Q: The target is a peptidase inhibitor from Streptomycetaceae, possibly one domain of it: MTTGFFGAALALAPAAQAGAASATGYDNCASGWICFYSEKDGGGQKCQWSGNSTDTRSQCSWMRAGTNTRSVYNHTGSRFHYYHGINYTNRIGSTTAGNRGNLAGTYTIGSLCAGSCPG

The starting binder is an antibody Fv, numbered sequentially along each chain: VH: QVQLVQSGAEVKKPGASVKVSCKASGYIFTYDKISWVRQAPGQGIEWMGWILPDGTLTNYAQKVQGRVTMTTDRSTSTAYMDLRSLRSDDTAVYYCARNENNEDYADSTSYAFDVWGQGTTVTVSS VL: DVVMTQSPLSLPVTLGQPASISCRSSQSLLDPDGDSYLNWFQQRPGQSPRRLIYKASNRDSGVPDRFSGSGSGTDFTLKISRVEAEDVGFYYCMQDYETPYTFGGGTKVEIK

In silico complex, binder last:
């Protein structure tokens, strides 16, 4: 895994998009990104990351507002783990590289980590 | 029923290339990864990599990196594995296998290798 | 890379008797949610592999209930409660925790 060697600037680019999410499902999740959606089947509002985040709520307005995450597309080469709390606390689950689909929809996400991650 | 059907046996000389096909049927060929593995005679099983059916992402094992190209043709629901610069130790049965993506449960463990092709014997000899 | 070690390499068993195959990984396969990313496959003579068990203990559809998987983290076991003639072949464990996905060396089950 060497994709993180694009330089620190790419690692700083993962920020929540402020804007209307696509209604066409997962098509707006480009390769290299993990995308989380406020509705099932890639619907609603989207926030995306290309690497770890210790506090997704600071970067994603609908996560900060307490909206449960309902679908995900991990369009990266690494498994991503996501957590209810910030700083990788209260682990929820993971999505393997290349997979997409619906989540239980019963939780909010506070942090996420690619690859080798804390329990 | 889900099936993966592979192309027939190949005999190649060292330095040549081989392209093995894997035609999927019985499911929608869109979002489940296709993995390629191989099994040398009398040996265990070695993973070579996977590809997303839309071609946007591949993941290759280091041992074959630089010599392998995996592609798909969505119009025929077919995955391909092209292995170049063949050596005698590439002699093996090559399998494709599906990594099922369960779009209902993306926050749980994925289902690896739930369906396998019948295998394609590739023999590399001078 | 995660190294998967199976034992025994050869397992002669008597029809109707139990069989047990061990698999050990060089690092934990445990997801924090309690799942272990360990799978078991059967390869009958002349056939492609068939998945028996996923997530360490979940039996695949159509797999007889005499097959069971157990274990967590680094140590896993596949059991056949009563071996039948059709169970002859090779058995492999495989981890899908991280790439490269890796297999154990295999266990040959045969009737003695």
């Amino acid at each position: 895994m060497t994709t993180g060697f694009f330089g620190a600037a790419l690692a700083l680019a993962p920020a929540a998009q402020a804007g209307a999410a696509s209604a066409t499902g997962y098509d707006n999740c480009a390769s290299g990104w993990i995308c989380f959606y406020s509705e099932k089947d890639g619907g609603g509002q989207k926030c995306q990351w290309s690497g770890n985040s210790t506090d997704t709520r600071s970067q994603c307005s609908w996560m900060r507002a307490g909206t449960n995450t309902r679908s995900v597309y991990n369009h990266t080469g690494s498994r991503f783990h996501y957590y209810h709390g910030i700083n990788y606390t209260n682990r929820i689950g993971s999505t393997t590289a290349g997979n997409r689909g619906n989540l239980a929809g019963t939780y909010t996400i506070g942090s996420l980590c690619a690859g080798s991650c804390p329990g | 029923q889900v099936q993966l059907v592979q192309s027939g046996a190949e005999v190649k000389k060292p330095g040549a290339s081989v392209k093995v096909s894997c035609k999927a049927s019985g499911y929608i060929f869109t979002y489940d990864k296709i993995s390629w593995v191989r099994q040398a005679p009398g040996q265990g099983i070695e993973w070579m990599g996977w590809i997303l059916p839309d071609g946007t992402l591949t993941n290759y094992a280091q041992k074959v990196q630089g010599r392998v190209t995996m592609t798909t043709d969505r119009s025929t629901s077919t995955a391909y594995m092209d292995l170049r610069s063949l050596r005698s130790d590439d002699t093996a049965v090559y399998y494709c296998a599906r990594n099922e993506n369960n779009e209902d449960y993306a926050d749980s463990t994925s289902y690896a290798f739930d369906v396998w092709g019948q295998g394609t014997t590739v023999t590399v000899s001078s | 890379d995660v190294v998967m070690t199976q034992s025994p390499l050869s397992l002669p068993v008597t029809l109707g008797q139990p069989a047990s195959i061990s698999c050990r990984s060089s690092q934990s396969l445990l997801d924090p949610d309690g799942d272990s990313y360990l799978n078991w496959f059967q390869q009958r003579p002349g056939q492609s592999p068939r998945r028996l068990i996923y997530k360490a203990s979940n039996r695949d559809s159509g797999v007889p209930d005499r097959f069971s998987g157990s274990g967590s983290g680094t140590d896993f076991t596949l059991k056949i409660s009563r071996v039948e003639a059709e169970d002859v072949g090779f058995y492999y464990c495989m981890q899908d925790y991280e790439t490269p996905y890796t297999f154990g060396g295999g266990t040959k089950v045969e009737i003695k």

Where do they meet?

A: The heavy loops cover target strands and loops around H75 and T95 through Y107, while the light chain meets target R79 and R91. These structures and all outcomes are computer predictions, not laboratory measurements. Each trial is compared with the baseline, the best design so far.

Q: Trial 1 is heavy W50Q with light D96S. Heavy W50 rests against target A97, and light D96 grazes target R79. What happens?

A: It ranks far worse, with no reliable pose. A small hydrophobic residue like alanine may need tryptophan's broad cover, though either substitution could be responsible.

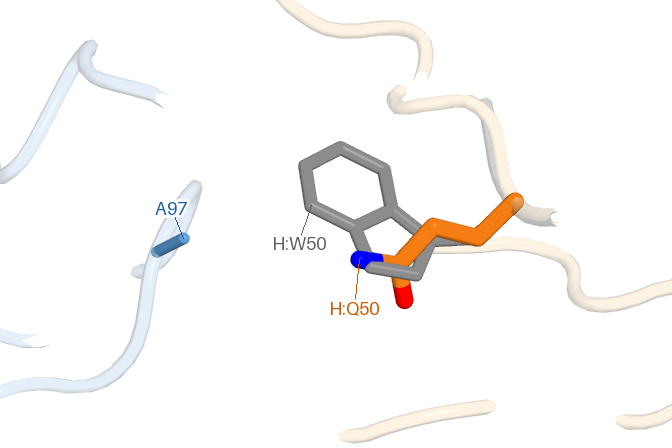
Heavy W50Q beside target A97, with the old side chain gray, the new one orange and the target blue. These views use one predicted model apiece and draw its polar contacts as dashes; the text goes by what most predictions agree on, which may be fewer bonds.

Q: What about light P32V/T99N? Light P32 lies against target R91 and G119, while light T99 has no consistent contact.

A: This outperforms the start in silico and becomes the baseline. Light V32 keeps target R91, and light N99 hydrogen-bonds to the target G77 backbone. Asparagine's longer reach may help.

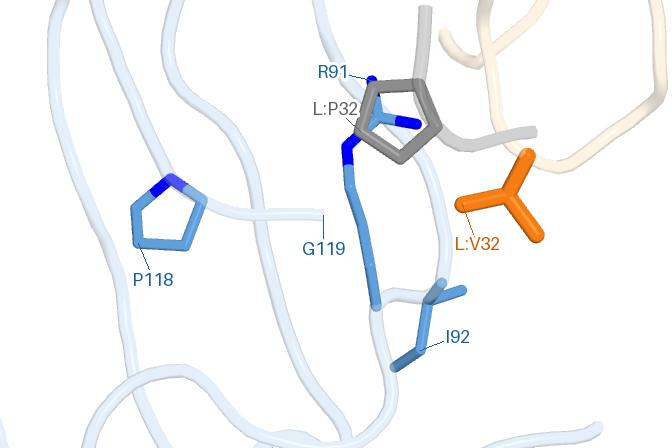
Light P32V near target R91, I92 and G119.

Q: And heavy Y105S with light D96W? The old residues just brush target N102 and R79, respectively.

A: The modelled interaction gets weaker. Both replacements make the same faint contacts, leaving the decline unexplained.

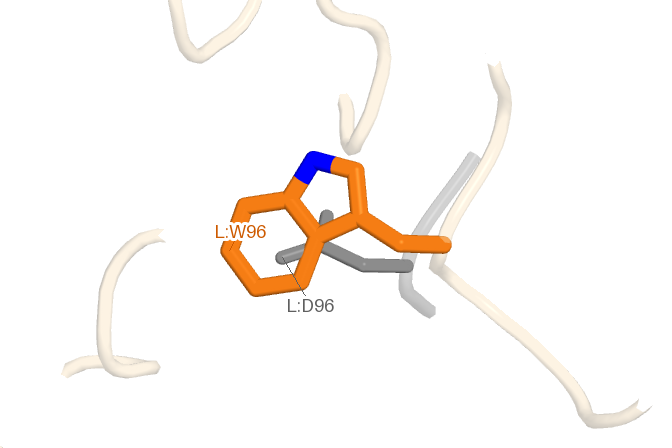
Light D96W, with no target residue close enough to draw.

Q: Trial 4 combines heavy L57S with light D31Q/E98T. Heavy L57 sits against target H75 and T76, light D31 salt-bridges target R91, and light E98 skims target G115 and S116.

A: It underperforms badly in silico, and placement becomes uncertain. Serine offers little hydrophobic surface and glutamine no negative charge; either loss could matter.

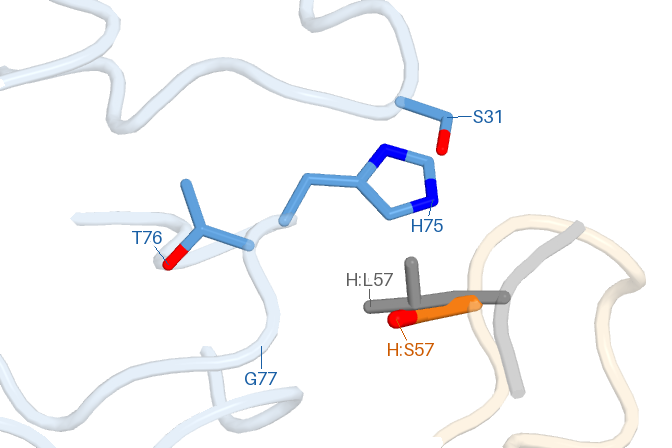
Heavy L57S near target H75 and T76.

Q: How does light Y97H/N99I fare? Light Y97 hydrogen-bonds through its backbone to target R79, and light N99 bonds to the target G77 backbone.

A: It ranks much worse and yields no dependable pose. Isoleucine's side chain cannot hydrogen-bond, and histidine might disturb the loop's fit.

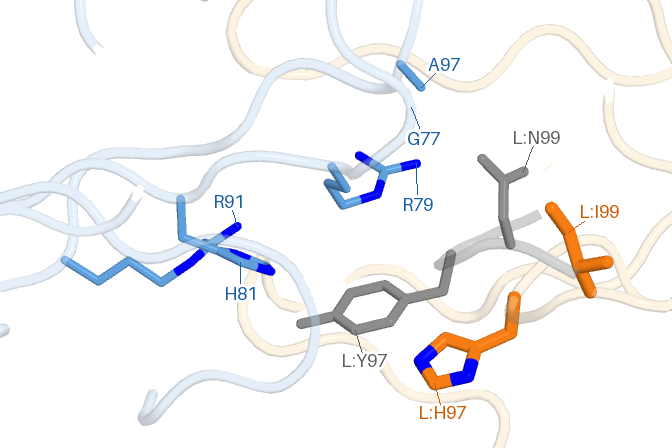
Light Y97H/N99I near target G77 and R79.

Q: Trial 6 is heavy D104P/Y105D, where both old residues touch target N102 only faintly.

A: It underperforms in silico. The pose moves: heavy P104 meets target G101 and L103, and heavy K33 bonds to target N99, but heavy E103 loses its contacts with target R100 and N102. Proline may reshape the loop, giving up more than it gains.

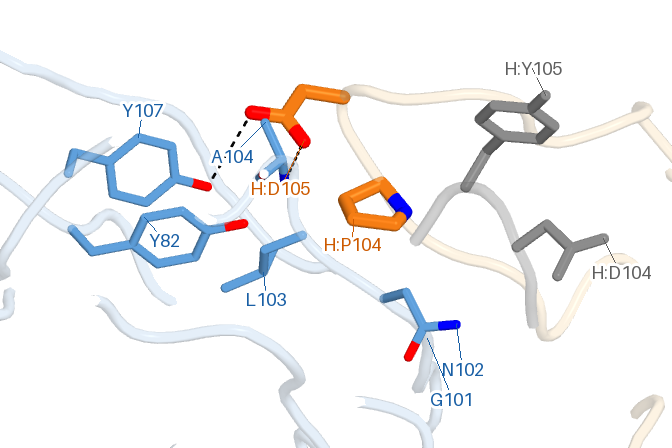
Heavy D104P/Y105D near target G101, N102 and L103.

Q: What of heavy D107K with light Y37F? Heavy D107 nestles against target Y82 and L103 and hydrogen-bonds to target Y107. Light Y37 now only grazes target R79.

A: The modelled interaction gets far weaker, with no trustworthy pose. Long, positive lysine probably fits poorly where aspartate accepts a hydrogen bond, although the missing light-chain hydroxyl may contribute.

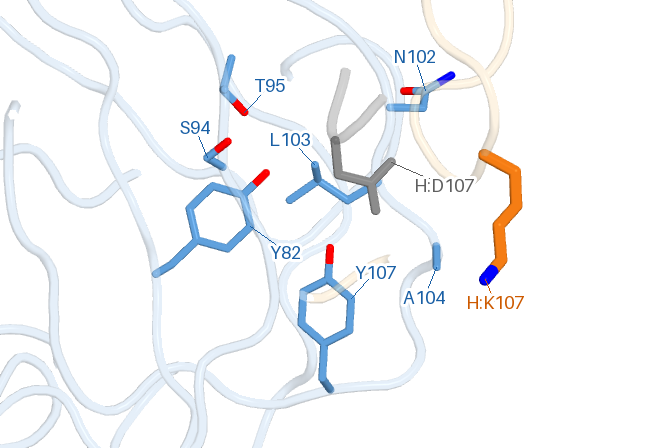
Heavy D107K near target Y82, L103 and Y107.

Q: Trial 8 joins heavy L52V/N101S with light D31E. Heavy L52 covers target G98, heavy N101 contacts target N99 and bonds to the target R100 backbone, and light D31 pairs with target R91.

A: It ranks far worse, and the pose is unresolved. Glutamate preserves the charge, but all three substitutions change side-chain length, so reach may be the problem.

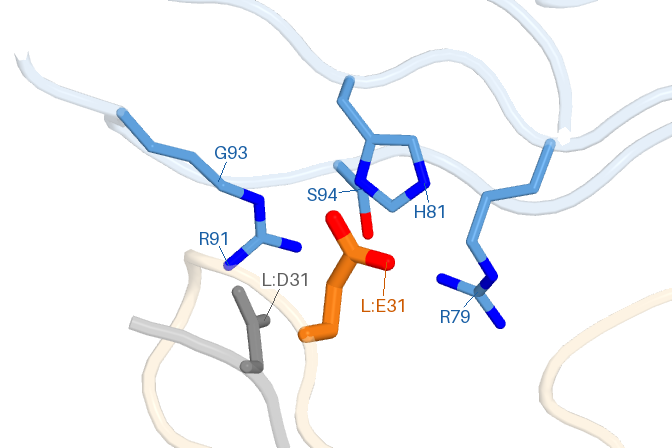
Light D31E near target R91 and S94.

Q: And heavy I28T/Y105K? Heavy I28 has no lasting contact, and heavy Y105 brushes target N102.

A: The pair ranks better and is carried forward. Contacts at both positions stay the same, offering no explanation.

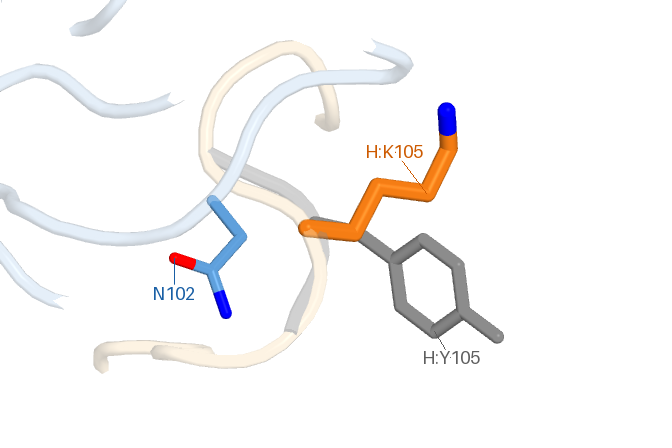
Heavy Y105K beside target N102.

Q: Trial 10 is heavy P53A/N102D. Heavy P53 makes no regular contact, and heavy N102 skims target R100.

A: The modelled interaction gets stronger, making this the baseline. Neither position gains contacts, but light D31 adds a hydrogen bond to target S94 and light V32 reaches target G93, while heavy T56 loses its bond to target S31. A subtle repositioning, or aspartate's attraction to target R100, might account for it.

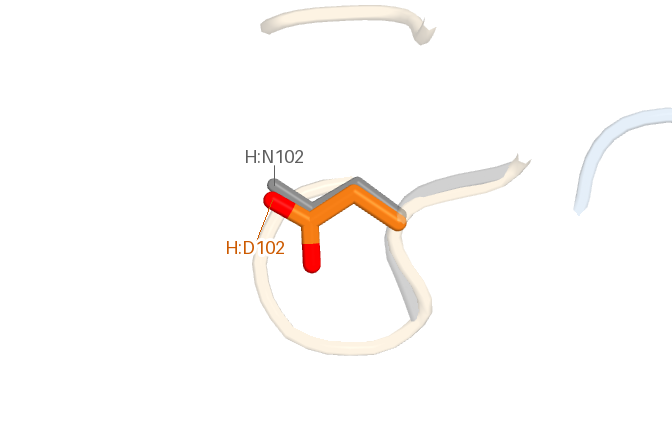
Heavy N102D, with no target residue within drawing range.

Q: How about heavy D54M/L57A? Heavy D54 grazes target Y73, and heavy L57 covers target H75 and T76.

A: It underperforms by a wide margin in silico, without a credible pose. Both trials that shrink heavy L57 fare this way, suggesting its bulk matters, though neither isolates it.

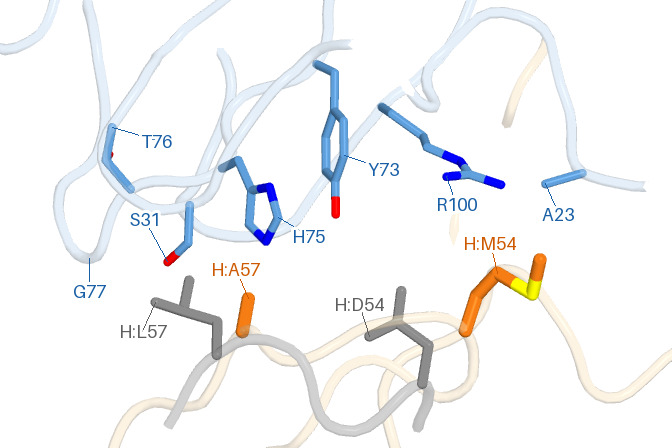
Heavy D54M/L57A near target Y73, H75 and T76.

Q: Trial 12 combines heavy N59R with light D31W/Y97E. Heavy N59 bonds to the target G77 backbone, light D31 to target R91 and S94, and light Y97 lies along target R79, bonding through its backbone.

A: It ranks much worse. Heavy R59 touches target G77 without the bond, light W31 merely brushes target G119, and light E97 keeps only the backbone bond. Light V32 also leaves target G93. These losses apparently outweigh heavy D107's gains with target Y82, A104 and Y107.

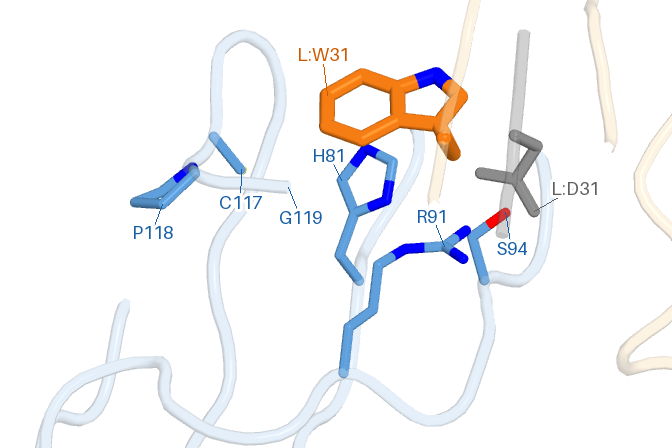
Light D31W near target R91, S94 and G119.

Q: What about heavy E103P/K105G with light N99T? Heavy E103 salt-bridges target R100 and shares a backbone bond with target N102, which heavy K105 grazes. Light N99 bonds to target G77.

A: The modelled interaction gets weaker. Heavy P103 retains only the backbone bond, heavy G105 still grazes target N102, and light T99 loses contact, while heavy K33 and T56 gain some. The missing target G77 bond or a more flexible loop could be responsible.

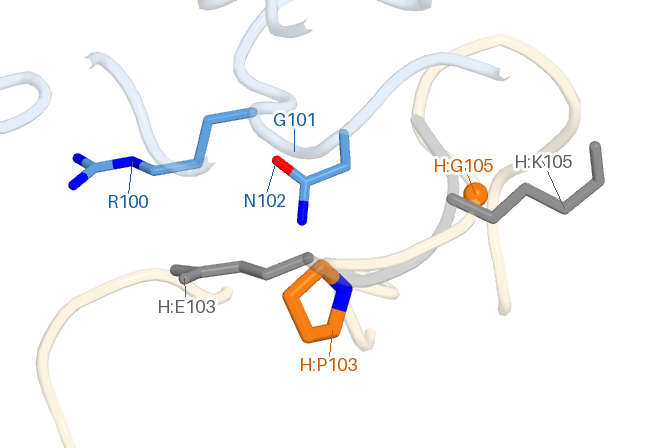
Heavy E103P/K105G near target R100, G101 and N102.

Q: Trial 14 is heavy L52I/E100Y/E103P. Heavy L52 covers target G98, heavy E100 skims target N99, and heavy E103 again contacts target R100 and N102.

A: It outperforms the baseline in silico and replaces it. Heavy I52 and Y100 preserve their predecessors' contacts, heavy P103 keeps the backbone bond, and heavy K33 gains a hydrogen bond to target N99. The salt bridge thus looks dispensable here. Proline may steady the loop, but it appears in trial 13 too and cannot be credited alone.

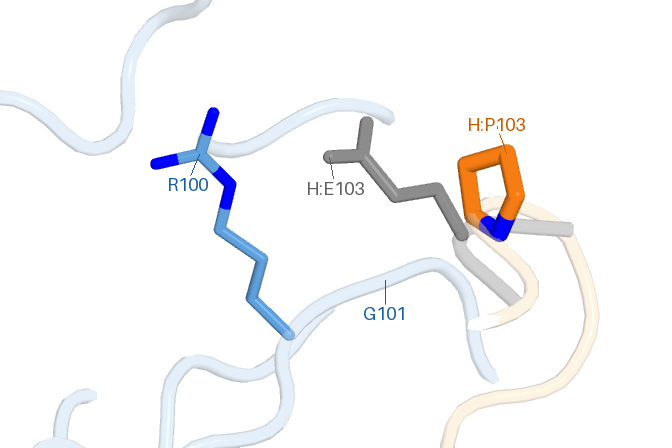
Heavy E103P near target R100 and G101.

Q: And heavy D54T/P103N? Heavy D54 brushes target Y73, and heavy P103 has its backbone bond to target N102.

A: It ranks worse. Heavy T54 loses contact, although heavy N103 keeps the backbone bond, adds hydrogen bonds to target Y26, D41 and N102, and touches target R100. Heavy Y31 and K33 gain contacts too. These additions do not explain the decline; losing proline's rigidity or aspartate's charge might.

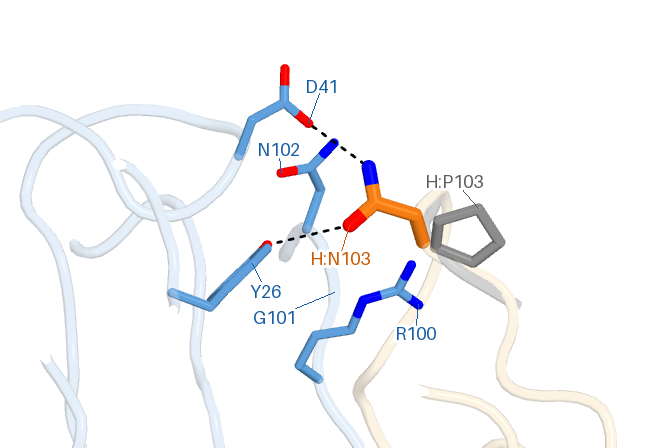
Heavy P103N near target Y26, D41, R100 and N102.

Q: Which design is best overall?

A: That of trial 14, which ranks far better than the start and has a confidently predicted interface. It carries heavy I28T/L52I/P53A/E100Y/N102D/E103P/Y105K and light P32V/T99N.

Its sequence is: VH: QVQLVQSGAEVKKPGASVKVSCKASGYTFTYDKISWVRQAPGQGIEWMGWIIADGTLTNYAQKVQGRVTMTTDRSTSTAYMDLRSLRSDDTAVYYCARNYNDPDKADSTSYAFDVWGQGTTVTVSS VL: DVVMTQSPLSLPVTLGQPASISCRSSQSLLDVDGDSYLNWFQQRPGQSPRRLIYKASNRDSGVPDRFSGSGSGTDFTLKISRVEAEDVGFYYCMQDYENPYTFGGGTKVEIK

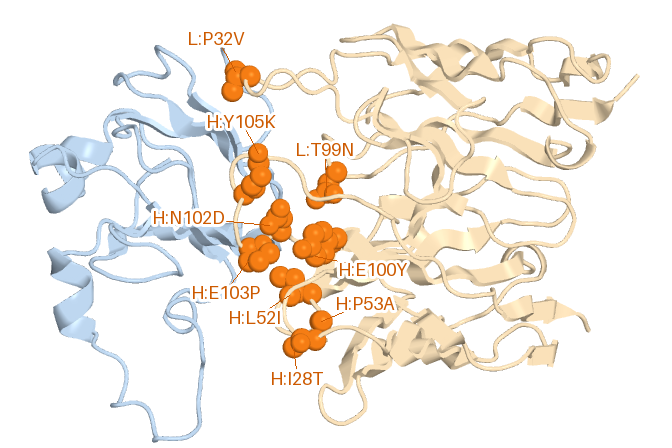
The final complex, target pale blue and binder pale orange, with changed side chains as orange spheres.

Q: What does this target want from a binder?

A: The predictions favor hydrophobic cover from heavy W50 on target A97, heavy I52 on target G98, and heavy L57 on target H75 and T76. They favor short acids at light D31, facing target R91 and S94, and heavy D107, facing target Y107. Asparagines at heavy 59, heavy 101 and light 99 bond to the target backbone, while heavy P103 and A106 pair backbone to backbone with target N102. Light V32 and Y97 lie against target R91 and R79, respectively.

Because substitutions always come in groups, each preference is an inference. The predictions argue against shrinking the hydrophobic side chains, replacing those two aspartates or giving up the asparagines' bonds, and against assuming that more contacts make a better design.